Researcher: The target is the UPF0122 protein LIP_1627 from Bacillota, or possibly one domain of it: MEMGLLYDSYGELLTEKQRRFFELYFLDDLSLGEIADQFAVSRQAVYDILRRSQNTLERMEAKLGLVAAERARAGRLASLMTDAERLVQALADPASGSPEARRAAEAVRRGLEGLRSLERADAGGGAAGGLRTSE

The starting binder is an antibody Fv: VH: EVQLQQSGPELVKPGASVKMSCKASGYDFTDYNMHWVKQKPGQGLEWIGYIAPAFGATKYNEKFKGKATLTSDKSSSTAYMELSSLTSEDSAVYYCARNRTKGYWGQGTLVTVSA VL: DIVMTQSPATLSVTPGDRVSLSCRASQSVGNYLHWYRQKSHESPRLLIKYANTLESGIPSRFSGSGSGSDFTLSINSVEPEDVGVYYCQNAYRSTITFGSGTKLEIK

Modelled complex:
């Protein structure tokens, strides 16, 4: 499980210090030593805060399953989009279907595209964007 | 002295998997994230992802999700990358590099996928 | 998705020349911009981090400038050992992308 996905779902359950260290380490890719220097604390203290943050995020996912549920929904939607594209292609030949069948297949495809747009509002491009609260 | 020693070249068939290694020395392996970068022959650099050995956490470029799997072994200070379902597009040199400023790079592992 | 555009693609120079390599981001990356040189058959080597900070062990003839979306790597007196491909790298937040490279050649 990517820590960024957990953070998008549960990051507000972390303390301000936990969130700052998490962002520096997992998103901004600073080392434990670099964070320790920046905050004038020991490397062990940085590690302990990050370990606690990781445990909190993982416990919440174990209880709530929000990331797993979103991944499952995205997967099912992707499968439906593939099937809809296949159906549109199969009906493209005038001998294979009626104009009404072709219109219905296209309407299904557009509906699924609309649903995918709602699902990806923060998911695909928003893992990092969902971690920013100030801009 | 910080060193990243990568495993030797691999010649593999399409559809197979390959697992390569990056052994770190000269620093605390758990203090830094380990990045992986792809370079096809005569082409530029492409970021694959990283692993944080201290926590076992990973981050992937979306392009490589399902293609690459990053793991590590803290006791041997070694990072691993496995590439699955190989195609000719996967033929490249693969580098490990320490941390996002990437001051230290391995020597690269050449993977050749031959039909 | 932050696209990094480098220009020129190839630069042929005489030793002693002052050169500038351009890197432009499709959106602001602040100062999260790094420069690498890759010599033939070698791993990339970090030259400049955070737009303008010279990496330890890199000669002072290298310098970086710029911020936001427009960045420049300068070499104030090119030496034969500077031949190679130069890459800029975006590291803004968790988005990591490389430019296509500028090949530096000696005439």
């Amino acid at each position: 499980m990517e820590m960024g996905l957990l953070y998008d779902s549960y990051g507000e359950l972390l303390t301000e210090k936990q969130r700052r260290f998490f962002e520096l380490y997992f998103l901004d890719d600073l080392s434990l030593g670099e964070i320790a220097d920046q905050f004038a604390v020991s490397r062990q203290a940085v590690y302990d805060i990050l370990r606690r943050s990781q445990n909190t995020l993982e416990r919440m996912e174990a209880k709530l399953g929000l990331v797993a549920a979103e991944r499952a929904r995205a997967g099912r939607l992707a499968s439906l989009m593939t099937d809809a594209e296949r159906l549109v292609q199969a009906l493209a030949d005038p001998a294979s279907g009626s104009p009404e069948a072709r219109r219905a297949a296209e309407a299904v495809r557009r509906g699924l595209e609309g649903l995918r747009s709602l699902e990806r509002a923060d998911a695909g491009g928003g893992a990092a964007g969902g971690l920013r609260t100030s801009e | 002295e910080v060193q990243l020693q990568q495993s030797g070249p691999e010649l593999v068939k399409p559809g197979a998997s390959v697992k390569m290694s990056c052994k770190a020395s000269g620093y605390d392996f758990t203090d830094y994230n380990m990045h992986w970068v792809k370079q096809k022959p005569g082409q530029g650099l492409e970021w694959i992802g990283y692993i944080a050995p201290a926590f076992g956490a990973t981050k992937y470029n979306e392009k490589f999700k399902g293609k690459a799997t990053l793991t590590s072994d803290k006791s041997s200070s070694t990072a691993y990358m496995e590439l699955s379902s190989l195609t000719s597009e996967d033929s490249a040199v693969y580098y490990c590099a320490r941390n996002r400023t990437k001051g230290y790079w391995g020597q690269g592992t050449l993977v050749t996928v031959s039909a | 998705d932050i696209v990094m555009t480098q220009s020129p693609a190839t630069l042929s120079v005489t030793p002693g020349d002052r050169v500038s390599l351009s890197c432009r981001a499709s959106q602001s990356v602040g100062n999260y911009l790094h420069w690498y040189r890759q010599k033939s058959h070698e791993s990339p080597r970090l030259l400049i981090k955070y737009a303008n900070t010279l990496e330890s062990g890199i000669p002072s003839r290298f310098s970086g400038s710029g911020s936001g979306s427009d960045f420049t790597l300068s070499i104030n007196s090119v030496e034969p050992e500077d031949v190679g491909v130069y890459y800029c790298q975006n590291a803004y937040r968790s988005t990591i992308t490389f430019g296509s490279g500028t090949k530096l050649e000696i005439k």

Where does it sit?

Modeller: It covers target Y25 through L32, where a helix runs into an acidic loop, and the helix carrying R43, Y47, L50, R51 and Q54. Heavy-chain CDR-H1 faces R43 and the loop, H2 meets the aromatic residues, and H3 reaches D28 and D29. Binder residues are marked HC or LC and numbered sequentially along each chain. Every structure and outcome here is a prediction, untested by experiment.

Researcher: The first trial is HC F55Y. This H2 phenylalanine lies against target Y25, F26, Y47, L50, R51 and Q54. What does a hydroxyl do?

Modeller: It is predicted to impair binding. Tyrosine keeps those neighbours and hydrogen-bonds to the backbone of Y47, but that bond may not repay the cost of putting a polar group in a largely hydrophobic pocket. The starting design remains the incumbent, our best so far.

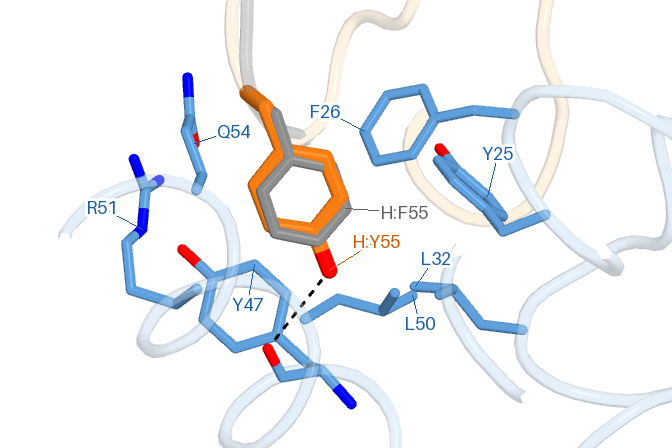
HC F55Y amid target Y25, F26, Y47 and L50, with the old side chain gray, the new one orange and target residues blue. Here and below, any dashes link polar atoms that lie close in one sampled model; the text goes by what most predictions agree on, which may be fewer bonds.

Researcher: What about HC T30M/A54I with LC R93K? HC T30 hydrogen-bonds to target R43, HC A54 rests on Y47, and LC R93 grazes L27 and D28.

Modeller: Predicted binding is impaired, so the edits are dropped. Methionine gives up the R43 bond and only brushes Y25 and L32, isoleucine contacts Y25 as well as Y47, and lysine just reaches L27. The lost bond is a plausible cause, though the three edits cannot be separated.

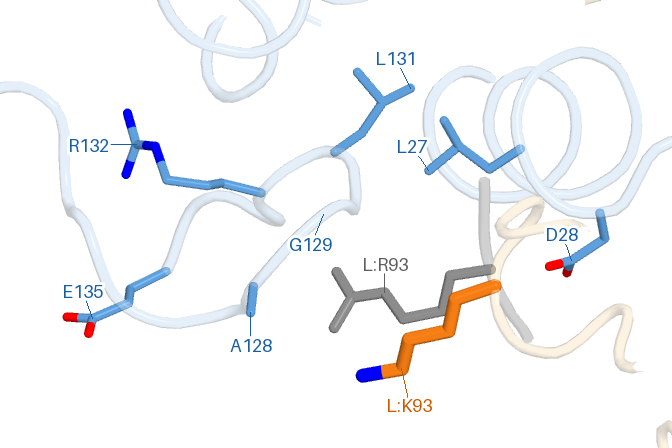
LC R93K near target L27 and D28.

Researcher: HC N33, in H1, hydrogen-bonds to target D29 and to both the side chain and backbone of Y25. How does HC N33Y fare?

Modeller: It is predicted to impair binding severely. Tyrosine presses against Y25, F26 and D29 and bonds to the backbones of the first two, but loses the side-chain hydrogen bonds. The ring may be too bulky here, although the contacts alone do not explain so large a drop.

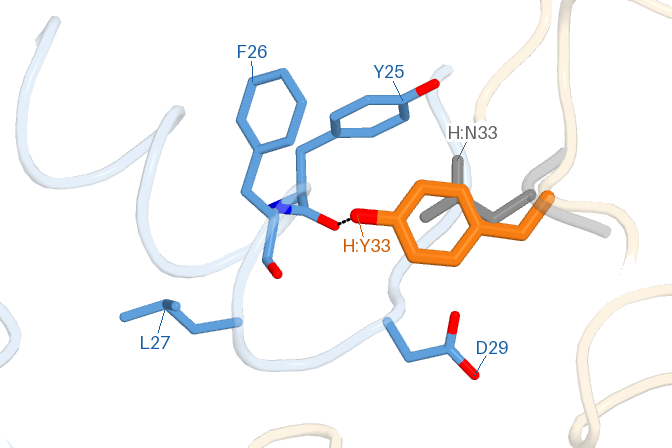
HC N33Y beside target Y25, F26 and D29.

Researcher: And HC F55Q, replacing the ring that sits among target Y25, F26, Y47 and L50?

Modeller: Expected binding is greatly impaired. No reliable pose emerges, so there are no new contacts to describe. A flexible, polar glutamine probably cannot supply the broad hydrophobic surface that anchors H2.

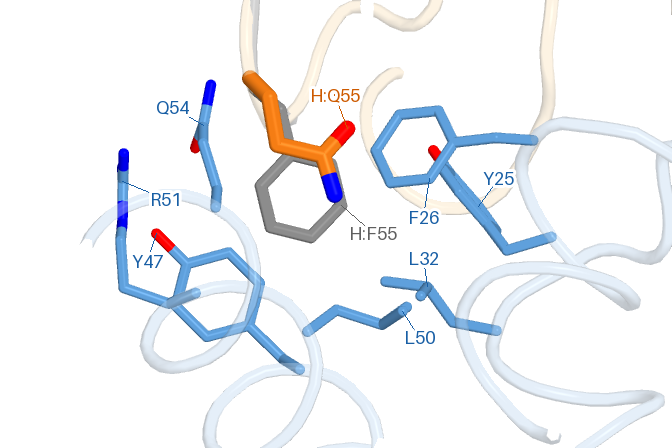
HC F55Q laid onto the earlier design's pose, with target Y25, F26, Y47 and L50.

Researcher: HC D31 lies against target R43, forms a salt bridge with it, and shares a backbone hydrogen bond with L32. What happens with HC D31V?

Modeller: The prediction is a large impairment of binding. Valine retains the L32 bond, which needs no particular side chain, but loses R43. So do HC D28 and T30, and HC N33 lets go of the Y25 backbone. The aspartate seems to organize a whole polar cluster around that arginine.

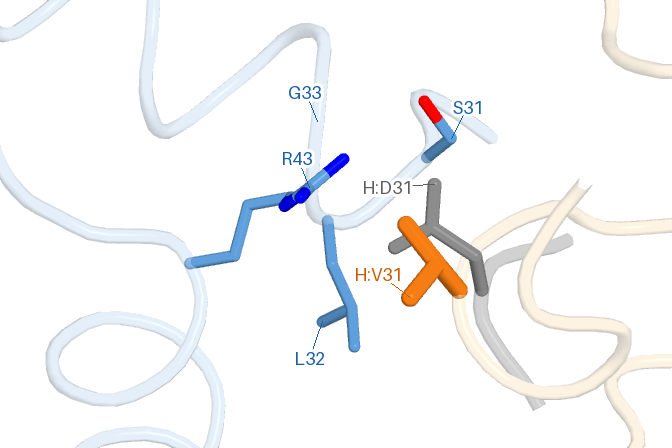
HC D31V with target S31, L32, G33 and R43.

Researcher: Take HC D28E/A54V with LC S94A. HC D28 is salt-bridged to target R43, HC A54 touches Y47, and LC S94 brushes L27.

Modeller: Together they are predicted to impair binding sharply. Glutamate hardly reaches R43, valine contacts Y25 and Y47, and alanine has no lasting contact. HC N33 also loses a bond to Y25. Keeping the charge evidently does not guarantee keeping a salt bridge, but any of these edits could contribute.

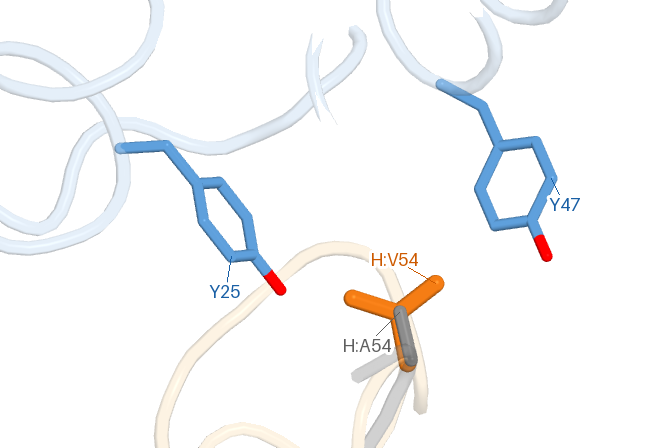
HC A54V next to target Y25 and Y47.

Researcher: Then HC N33I, again replacing the asparagine that bonds to target Y25 and D29?

Modeller: This edit is predicted to improve binding, and it becomes the new incumbent. Isoleucine forgoes the hydrogen bonds and packs against Y25, while HC F55 gains contact with L32. A compact hydrophobic side chain probably extends the neighbouring nonpolar patch without the bulk of tyrosine.

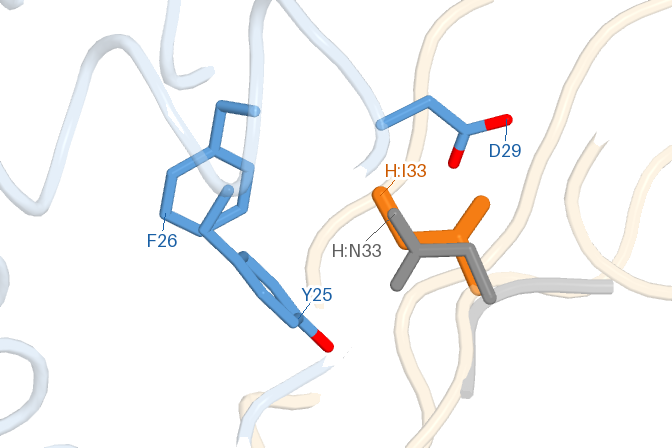
HC N33I with target Y25, F26 and D29.

Researcher: On that background comes HC Y32Q/F55Y/R100N. HC Y32 rests on target S31, HC F55 fills its pocket, and HC R100, in H3, holds D29 through packing, a salt bridge and a backbone bond.

Modeller: Predicted binding is essentially unchanged, and the incumbent stays. Glutamine still meets S31, and asparagine only skims D29. Tyrosine again bonds to the Y47 backbone but loses L32 and Q54. Its earlier cost may therefore depend on context or be offset by the other edits.

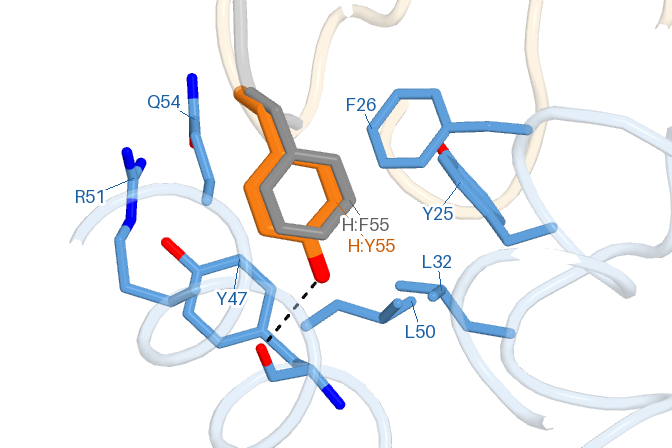
HC F55Y among target Y25, F26, L32, Y47 and Q54.

Researcher: What of HC Y32H with LC Y32D/A91N? HC Y32 contacts target S31, LC Y32 leans on D28, and LC A91 grazes L27.

Modeller: The combination is predicted to improve binding, and all three edits join HC N33I in the incumbent. Histidine keeps S31, while neither new LC residue has a steady target contact. The pose shifts, however: in L3, LC R93 packs on L27 and bonds to its backbone, and LC S94 bonds to the backbone of F26. That comes at the expense of the HC K65 salt bridge to E2 and the HC N99 bond and R100 salt bridge to D29. The benefit may lie in seating L3 more closely, though no single edit can be credited.

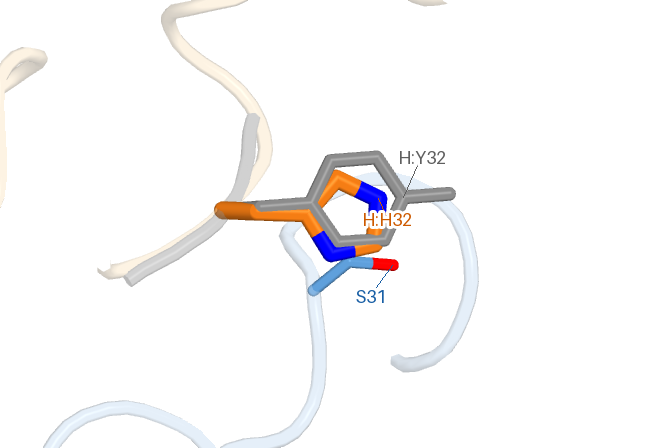
HC Y32H beside target S31.

Researcher: HC R100 now hydrogen-bonds to the backbone of target D28 and, through its own backbone, to D29. What does HC R100S do?

Modeller: It leaves predicted binding about level and is not kept. Serine makes only a glancing contact with D29, but HC N99 and LC N91 gain hydrogen bonds to that residue. Those neighbours may compensate for the arginine.

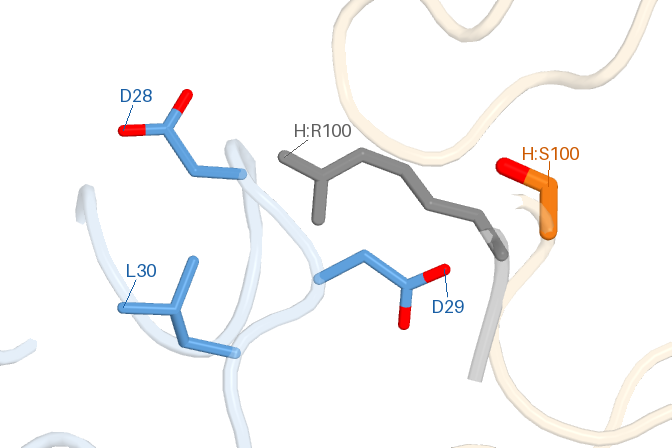
HC R100S near target D28, D29 and L30.

Researcher: Suppose it comes within HC A54H/R100S/T101E. HC A54 touches target Y47, HC R100 bonds to D28 and D29, and HC T101 has no consistent contact.

Modeller: There is no clear change in expected binding, so the incumbent holds. Histidine stays on Y47, showing that a larger residue can fit there, and serine meets L30 and S31. Glutamate hydrogen-bonds to S31 and, by its backbone, to E34, but also brings its negative charge close to E34. Gains and repulsion may cancel.

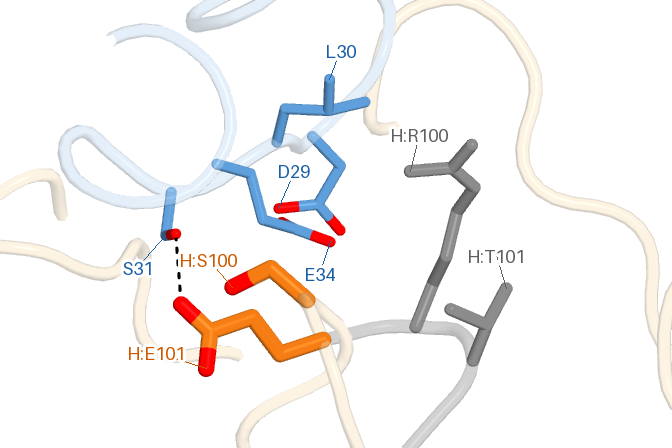
HC R100S/T101E with target D29, L30, S31 and E34, the old binder laid onto the new pose.

Researcher: How about HC T101E with LC E55Q/S94G? The first two positions have no steady contact, while LC S94 bonds to the backbones of target F26 and L27.

Modeller: Binding is predicted to stay much the same, and these edits are left behind. Glutamate again approaches E34, and glutamine makes no lasting contact. Glycine keeps the L27 bond but loses F26. LC R93 loses its L27 backbone bond while LC N91 gains one, and HC R100 regains its D29 salt bridge, so the exchanges plausibly balance.

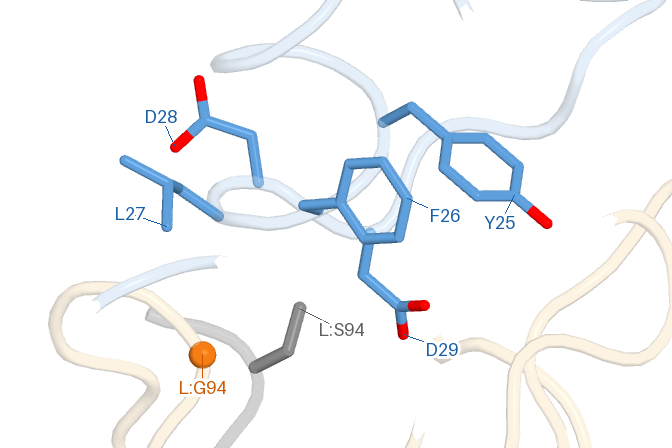
LC S94G alongside target F26, L27 and D28.

Researcher: Consider HC F55Y with LC R93K/S94K. HC F55 occupies the pocket and LC S94 bonds to target F26 and L27. LC R93 holds L27, bonds to the G4 backbone and forms a salt bridge with D8.

Modeller: This set is predicted to impair binding heavily, and is discarded. The pose moves, leaving LC K93 with only a faint touch on target L131. LC K94 takes over the D8 salt bridge and packs on L27, but the L3 backbone bonds are gone. Tyrosine bonds to Y47 as before, and HC K65 replaces K59 at E2. Disrupting L3 is a likely cause, though the tyrosine may share the blame.

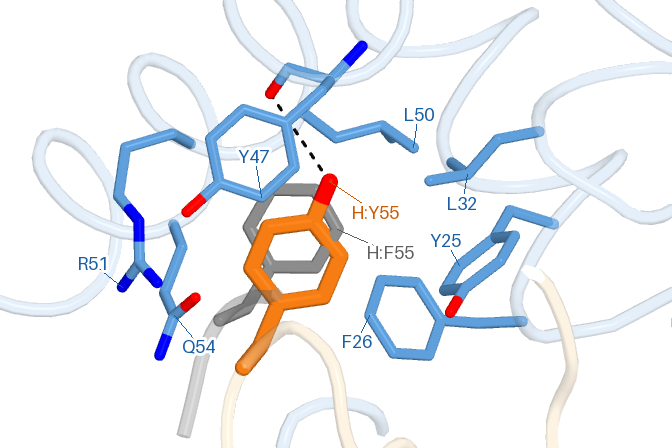
HC F55Y with target Y25, F26, Y47, L50 and R51.

Researcher: HC A52, in H2, sits against target Y25. What follows from HC A52W?

Modeller: A major impairment of binding is predicted, with no trustworthy pose. Alanine presumably occupies a space too tight for an indole ring.

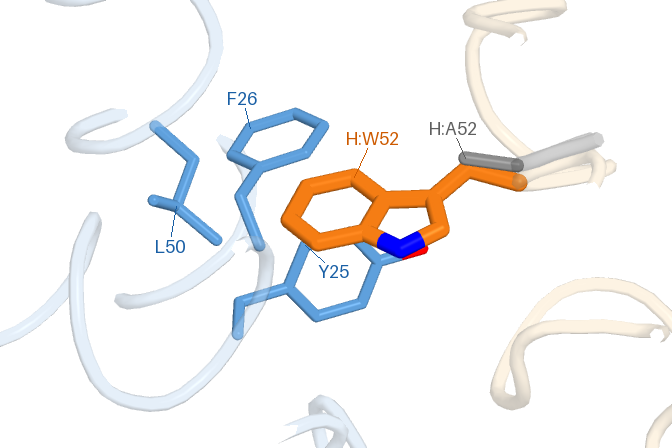
HC A52W laid onto the earlier design's pose, near target Y25, F26 and L50.

Researcher: Which design is best overall?

Modeller: The one carrying HC Y32H/N33I and LC Y32D/A91N, which has a confidently modelled interface and is predicted to bind better than the start: VH: EVQLQQSGPELVKPGASVKMSCKASGYDFTDHIMHWVKQKPGQGLEWIGYIAPAFGATKYNEKFKGKATLTSDKSSSTAYMELSSLTSEDSAVYYCARNRTKGYWGQGTLVTVSA VL: DIVMTQSPATLSVTPGDRVSLSCRASQSVGNDLHWYRQKSHESPRLLIKYANTLESGIPSRFSGSGSGSDFTLSINSVEPEDVGVYYCQNNYRSTITFGSGTKLEIK

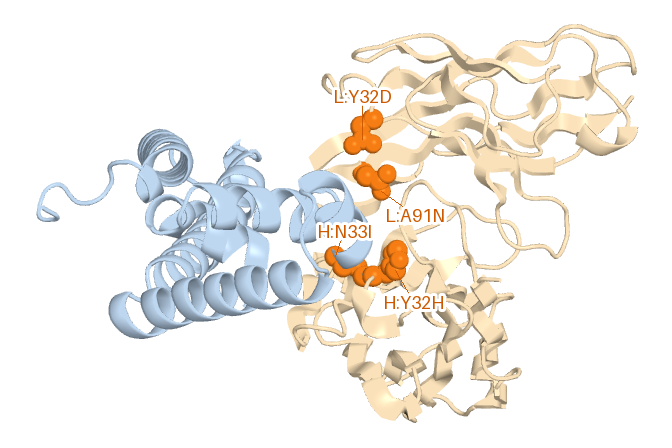
The whole final complex, with the target pale blue, the binder pale orange and side chains that differ from the start as orange spheres.

Researcher: So what does this target want from a binder?

Modeller: The predictions favor a hydrophobic core with polar anchors around it. Phenylalanine at HC 55 fills the pocket of target Y25, F26, L32, Y47 and L50, with a compact hydrophobic residue at HC 33 and a small one at HC 52 against Y25. Target R43 is best served by aspartate at HC 31, supported by HC D28 and T30. LC R93 and S94 hold the target's F26 and L27 backbone, with the arginine also reaching D8. HC 32, 100 and 101 appear more tolerant.

The predictions argue against large aromatic rings at HC 33 or 52, glutamine at HC 55, and removing the acid at HC 31. Tyrosine at HC 55 shows no advantage despite its extra hydrogen bond, and combinations that break the R43 cluster or unseat L3 fare poorly.